The target is bacterial gluconokinase.

Target sequence: MLILVMGVTGAGKSTVGRALATRLGLPFYDADDFHPPENRRKMAANVPLDDADRRPWLERLANEASTWERTGGAVLACSALKRAYRDLLFSRVTDARIVFLEIAREDVAARLERRKGQHAIIGEYDRVLAGQFRDLEAPDEAIRVSALLAPAEIVERVVAHLNREGLSLRHGSNRPPE

Starting minibinder sequence: SKEALYRRAAQADAAGPAGSDELIEVIMKVKPEDADLFMDVMYEELAKVKDPEGKQRLKNHIVFFLVKND

Modelled complex:
Amino acid sequence: MLILVMGVTGAGKSTVGRALATRLGLPFYDADDFHPPENRRKMAANVPLDDADRRPWLERLANEASTWERTGGAVLACSALKRAYRDLLFSRVTDARIVFLEIAREDVAARLERRKGQHAIIGEYDRVLAGQFRDLEAPDEAIRVSALLAPAEIVERVVAHLNREGLSLRHGSNRPPE
Amino acid sequence: SKEALYRRAAQADAAGPAGSDELIEVIMKVKPEDADLFMDVMYEELAKVKDPEGKQRLKNHIVFFLVKND
Repeated sequence: MLILVMGVTGAGKSTVGRALATRLGLPFYDADDFHPPENRRKMAANVPLDDADRRPWLERLANEASTWERTGGAVLACSALKRAYRDLLFSRVTDARIVFLEIAREDVAARLERRKGQHAIIGEYDRVLAGQFRDLEAPDEAIRVSALLAPAEIVERVVAHLNREGLSLRHGSNRPPE
Repeated sequence: SKEALYRRAAQADAAGPAGSDELIEVIMKVKPEDADLFMDVMYEELAKVKDPEGKQRLKNHIVFFLVKND
């Protein structure tokens, strides 16, 4: 089982993803750690990646995710905002679950405003955020949880949902009430 | 020290594009418990940068850290 924790910047993907991984006894991975150096330089320069930049990164993640699934599962933090990115990411995985951390743009902005010194970079951060909300294609099948909840509460809601689906899978999920 | 490492990396980045890889590598390795120290150093060094290109370059790397350290 691969569990993707997704959402826009400021949603808490890494915080929730690490806590969920610990709670489930699974390894945690951050997708941004898998970028080649040239992508990291573009991202660090606030230069948008195009699909030619993303393809080798997403293909690497898909291959890694296949290995992680075979070795007991994993939790992956990745914005993965467009459906096409998620489709490629999951292309080599048989059991993928999505946790979508929902947050409004104004609530992300409020989180940034609480940080000291944020005024020096607020314009640059806001441009990233606007782009992510523009790109976001909310997943149809996902565990949707408000990012405004405490991380521990988010994790327990996700676990409760997984247990319901896990029980279905253990009893032959291909034979639902059908 | 971690503080000295962060400061040196920020100074190298602000001095020219050739220094950016050092700061990016540091950013990729900052642990959650060190994030506040990292940000304190970044804002201190940003305030010292006079060169507009260097200042903007450092701002962009700070945003990259904030986006990554989610």

Every structure and binding outcome here comes from computation, not from measurement.

## Variant 1: R8S, G16S, A35I

Predicted binding after R8S, G16S and A35I is better than that of the starting design, so this variant becomes the current lead. The mutations sit in helix 1, a loop and helix 3, and none of these positions makes a steady target contact before or after. Binder D70 gains close contact with target K13, but the contacts do not explain how the mutations help.

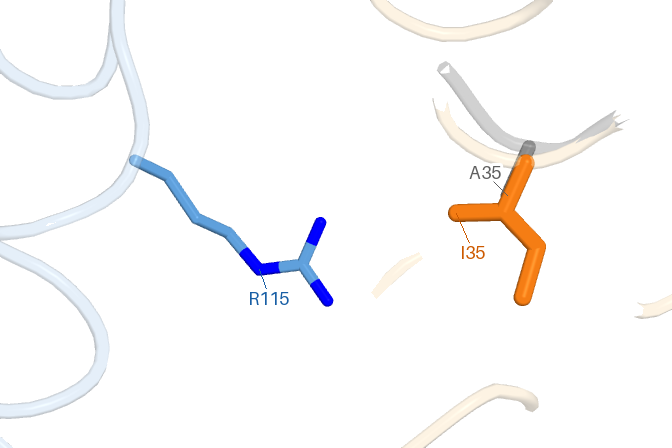
Binder A35I and target R115, with the old side chain in gray, the new one in orange and the target in blue. Here and below, any dashes link polar atoms that lie close in one sampled model; a bond that most other predictions lack is treated as absent in the text.

## Variant 2: I35L, L46Q

I35L and L46Q, both in helix 3, are expected to strengthen the complex, and both are carried forward. Binder position 35 still has no steady contact. L46 grazes target A120 and I121, while Q46 grazes only A120. A polar side chain may suit this edge of the interface, though neither mutation is tested alone.

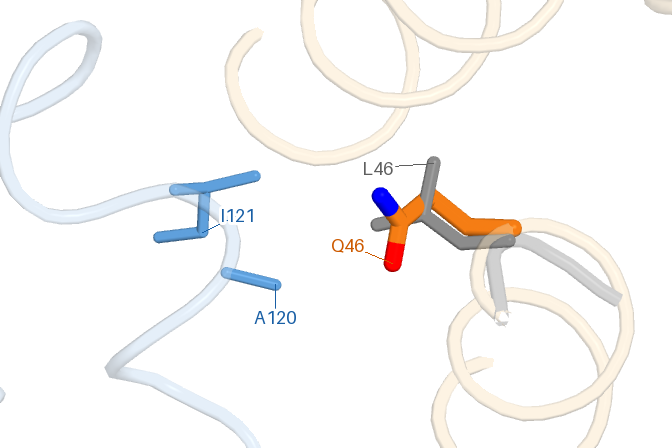
Binder L46Q with target A120 and I121.

## Variant 3: Y43I, D70S

For Y43I with D70S, the predicted call is sharply reduced binding, and the current lead stands. Binder D70, the last residue, hydrogen-bonds to the backbone of target G10, G12 and K13 and forms a salt bridge with K13. Serine offers only backbone-to-backbone bonds to G10 and G12. A glycine-rich loop with a lysine is well suited to holding an anion, so the lost charge is a likely cause. In helix 3, I43 also gives up tyrosine's contact with target A120, keeping G117.

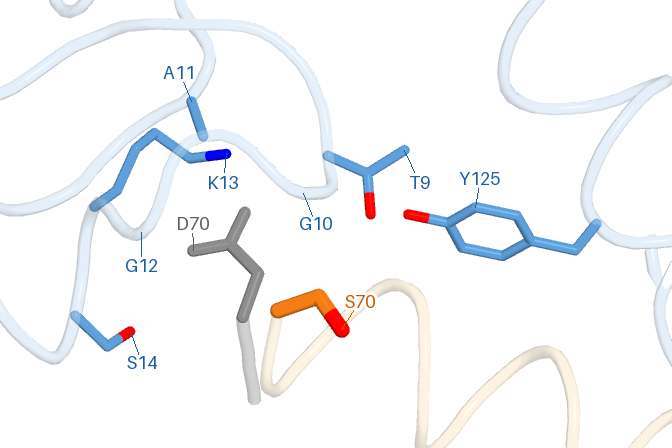
Binder D70S with target T9 through S14 and Y125.

## Variant 4: N60F, F64Y

The model estimates that N60F with F64Y greatly diminishes binding, and neither is kept. In the current lead's helix 4, N60 hydrogen-bonds to the backbone of target A45, and F64 rests against target M43 and A44. The variant cannot be placed reliably, so its contacts are unknown. A phenylalanine side chain cannot make asparagine's hydrogen bond, which may contribute.

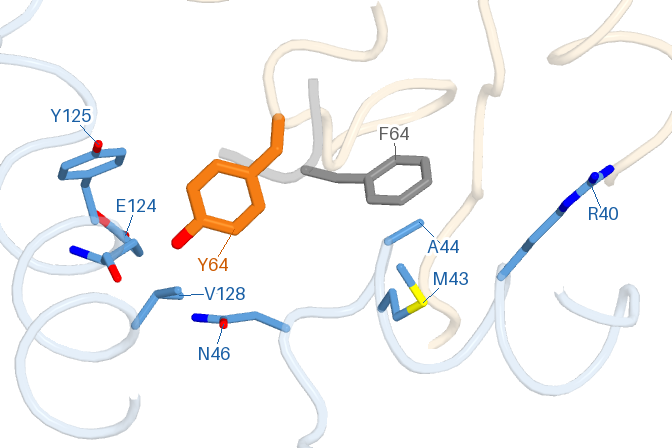
Binder F64Y, laid onto the earlier design's pose, with target residues including R40, M43, A44 and N46.

## Variant 5: M28R, K59R, F64W

Engineered into the current lead, M28R, K59R and F64W loosen predicted binding considerably and are dropped. In helix 2, M28 lies against target D33 and R40, whereas R28 forms a salt bridge with D33 alone. In helix 4, R59 keeps target I121 and E124 and adds A120, while W64 keeps target M43 and A44. Elsewhere, binder I24 loses target R41 and binder Y43 loses target A120. The larger side chains may disturb the surrounding fit.

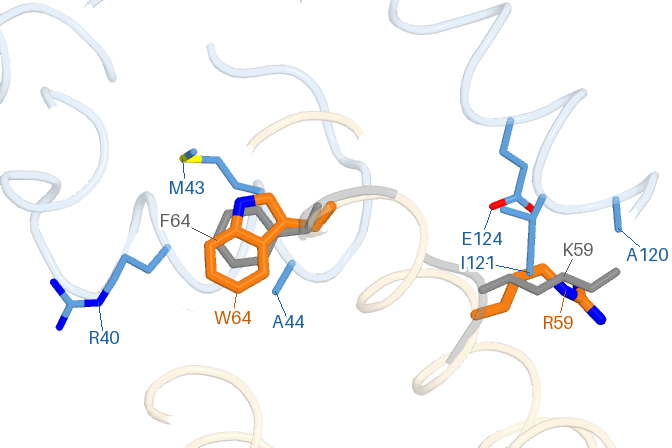
Binder K59R and F64W with target R40, M43, A44, A120, I121 and E124.

## Variant 6: D21E, V67G

Modelled binding after D21E and V67G is far worse than that of the current lead, which stays. Binder D21 in helix 2 forms a salt bridge with target R41; the longer E21 only brushes R41 and A44, despite its identical charge. In helix 4, glycine retains little of valine's contact with target T9 and may also destabilize the helix. Either mutation could be responsible.

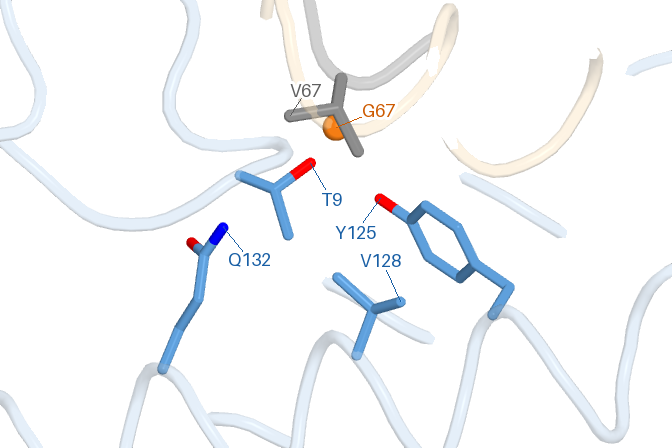
Binder V67G with target T9, Y125, V128 and Q132.

## Variant 7: N60D, F64Y

N60D and F64Y are expected to weaken the complex severely and are set aside. Binder D60 loses asparagine's contacts with target A45 and N46 and puts a negative charge near target E124, suggesting repulsion. Y64 still meets target M43 and A44, but the bridge from binder D21 to target R41 disappears. Because variant 4 also carries F64Y, neither result can be pinned on position 60.

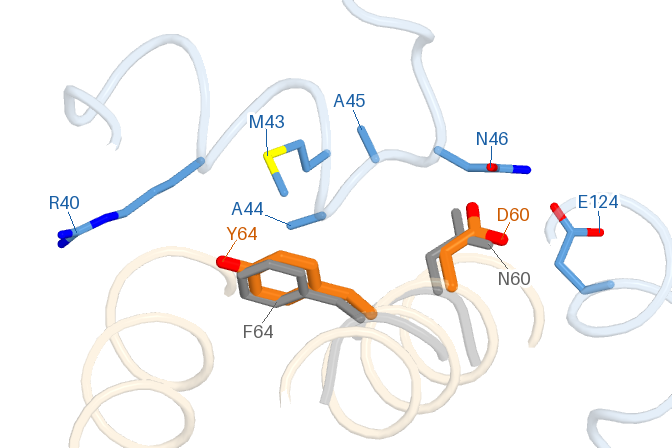
Binder N60D and F64Y with target R40, M43 through N46 and E124.

## Variant 8: R7K, D70N

For R7K with D70N, the prediction is a large loss of binding, so the current lead is retained. Binder position 7 in helix 1 has no steady contact either way. N70 hydrogen-bonds to target Y125 and, backbone to backbone, to G10, but loses the K13 salt bridge and the bonds to G12 and K13. Asparagine is close to aspartate in shape, which strengthens the inference that charge matters here.

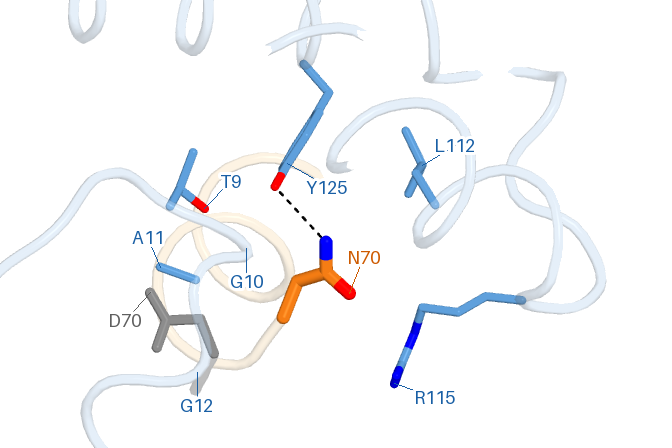
Binder D70N with target T9 through G12, L112, R115 and Y125.

## Variant 9: H61R, F64M

The model estimates that H61R with F64M, both in helix 4, diminishes binding, and the pair is not adopted. R61 keeps histidine's contact with target A44 and adds a hydrogen bond to its backbone, while M64 still touches target M43 and A44. However, binder I24 loses target R40 and binder M28 loses target D33. A poorer seat for helix 2 may outweigh the new bond.

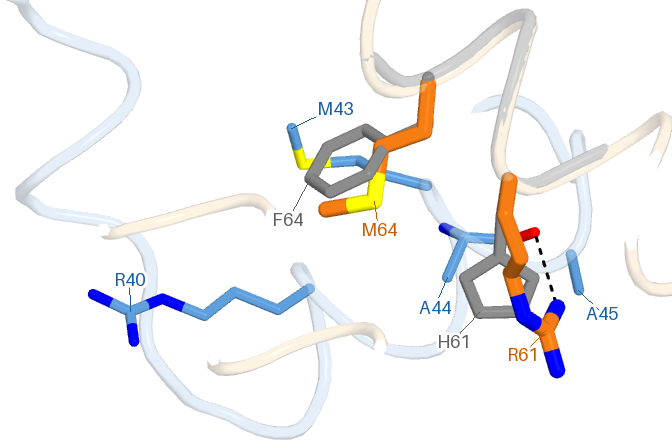
Binder H61R and F64M with target R40, M43, A44 and A45.

## Variant 10: D21T, I24K, L66Q

Built into the current lead, D21T, I24K and L66Q loosen computed binding drastically and are discarded. No dependable bound arrangement emerges. In the current lead, D21 pairs with target R41, I24 nestles against target R40, R41 and A44, and L66 in helix 4 meets target R115, I121 and Y125. Removing an acid and adding lysine near two arginines is plausibly unfavorable, as is making a hydrophobic contact polar.

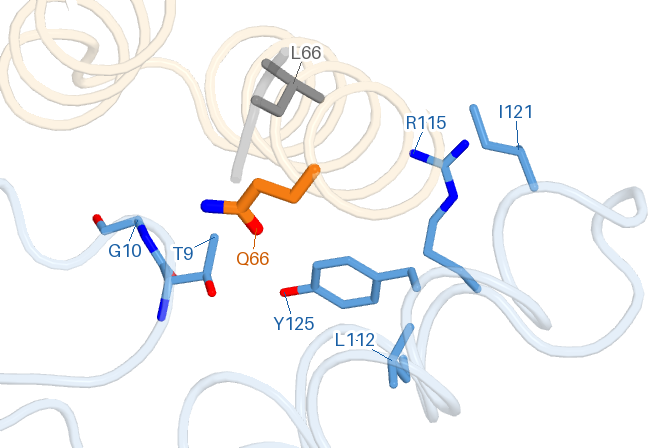
Binder L66Q with target T9, G10, L112, R115, I121 and Y125.

## Variant 11: D21S, Q56R

Predicted binding after D21S and Q56R falls far below that of the current lead, and both are left behind. Binder S21 loses the salt bridge to target R41 and only skims A44. In helix 4, Q56 hydrogen-bonds to target E124, whereas R56 finds no steady partner despite its complementary charge. Both lost polar links may contribute.

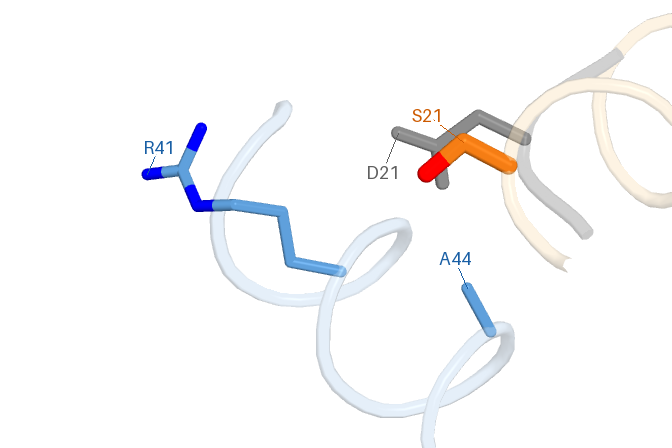
Binder D21S with target R41 and A44.

## Variant 12: D13A, K68H

D13A and K68H are expected to strengthen the complex, and both enter the current lead. Binder position 13 in helix 1 has no steady contact in either form. In helix 4, K68 forms salt bridges with target D30 and D33; H68 instead sits against target D32 and hydrogen-bonds to it. Binder M28 also gains contact with D32. The compact ring may fit this acidic patch better than flexible lysine, although D13A could share the credit.

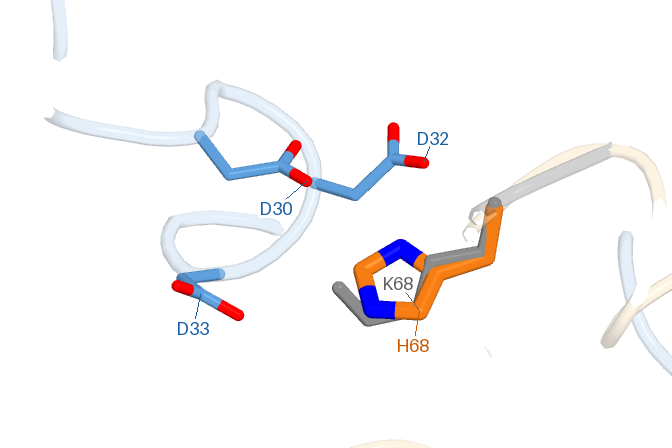
Binder K68H with target D30, D32 and D33.

## Variant 13: E25S, F64P

For E25S with F64P, the predicted call is much weaker binding, and neither is retained. Binder position 25 in helix 2 has no steady contact before or after. P64 touches target N46 in place of M43 and A44, while binder D21 and I24 lose their hold on the target's arginines. Proline probably distorts helix 4 and shifts the binder.

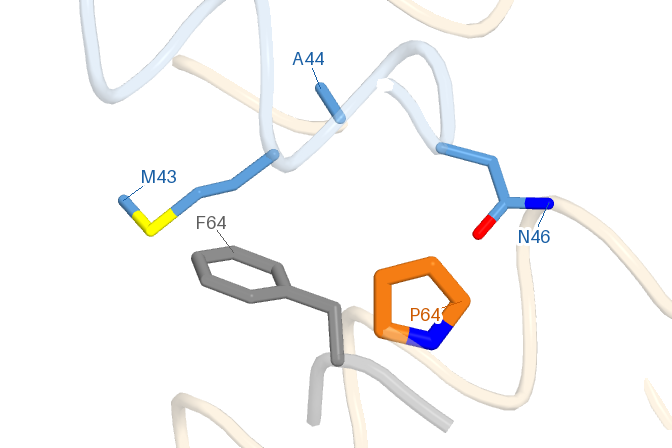
Binder F64P with target M43, A44 and N46.

## Variant 14: P32D, K59I, I62F

The model estimates that P32D, K59I and I62F together diminish binding, so the current lead holds. At binder position 32 in helix 3, aspartate turns a glancing contact with target R18 into a salt bridge. In helix 4, I59 and F62 both keep target I121, but I59 loses E124. Binder L66 also loses target R115, and binder V67 loses target T9. These losses may outweigh the bridge and other new contacts.

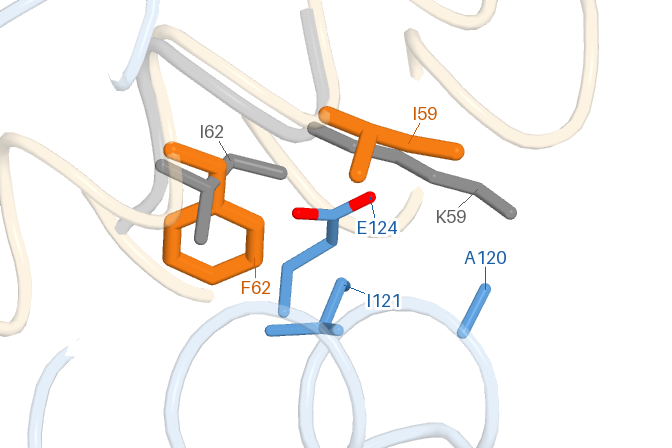
Binder K59I and I62F with target A120, I121 and E124.

## Variant 15: I24E, D70S

Introduced into the current lead, I24E and D70S greatly loosen predicted binding and are rejected. The variant's placement is too uncertain to assign contacts. I24E removes the hydrophobic side chain lying against target R40, R41 and A44, and D70S removes the carboxylate held around target G10 to K13. The result agrees with the other D70 replacements without isolating that position.

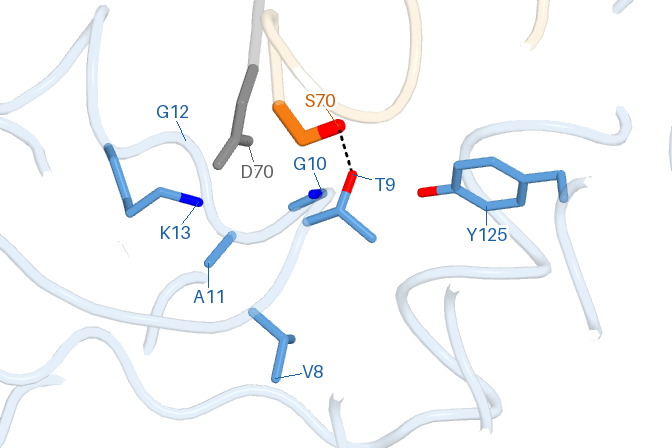
Binder D70S with target V8 through K13 and Y125.

## The final design and what the target favors

The best design is variant 12, which carries R8S, D13A, G16S, A35L, L46Q and K68H. It is predicted to bind far better than the starting design, and its interface is modelled with confidence.

Final sequence: SKEALYRSAAQAAAASPAGSDELIEVIMKVKPEDLDLFMDVMYEEQAKVKDPEGKQRLKNHIVFFLVHND

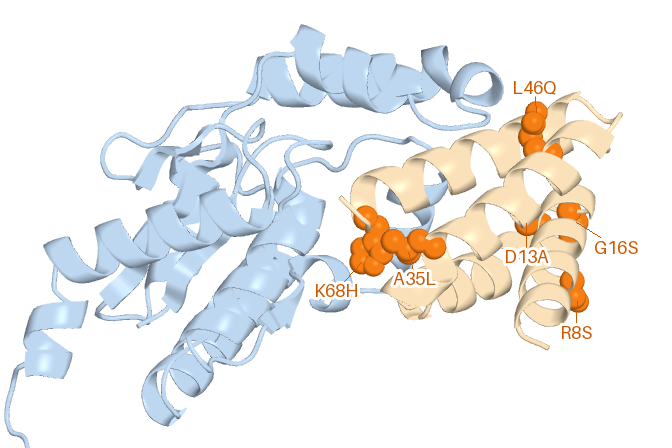
The final complex, with the target in pale blue, the binder in pale orange and side chains that differ from the start as orange spheres.

The predictions favor aspartate at binder position 70, where it engages the target's glycine-rich loop, K13 and S14. In helix 2, they favor a short acid at 21 for target R41, with hydrophobic I24 and M28 near target R40.

Along helix 4, the favored pattern is neutral hydrogen-bonding side chains at 56 and 60, facing target E124 and A45, phenylalanine at 64 against target M43 and A44, and histidine at 68 for target D32. Binder K59, I62, V63 and L66 gather around target I121, while Y43, H61 and V67 meet target A120, A44 and T9 respectively.

Since mutations always come in groups, each preference is an inference. The predictions argue against neutralizing D70, lengthening or neutralizing D21, charging position 24, and replacing N60 or F64. They favor keeping this core intact and varying the edges and noncontacting positions, and they do not reward a new salt bridge that comes with losses elsewhere in the interface.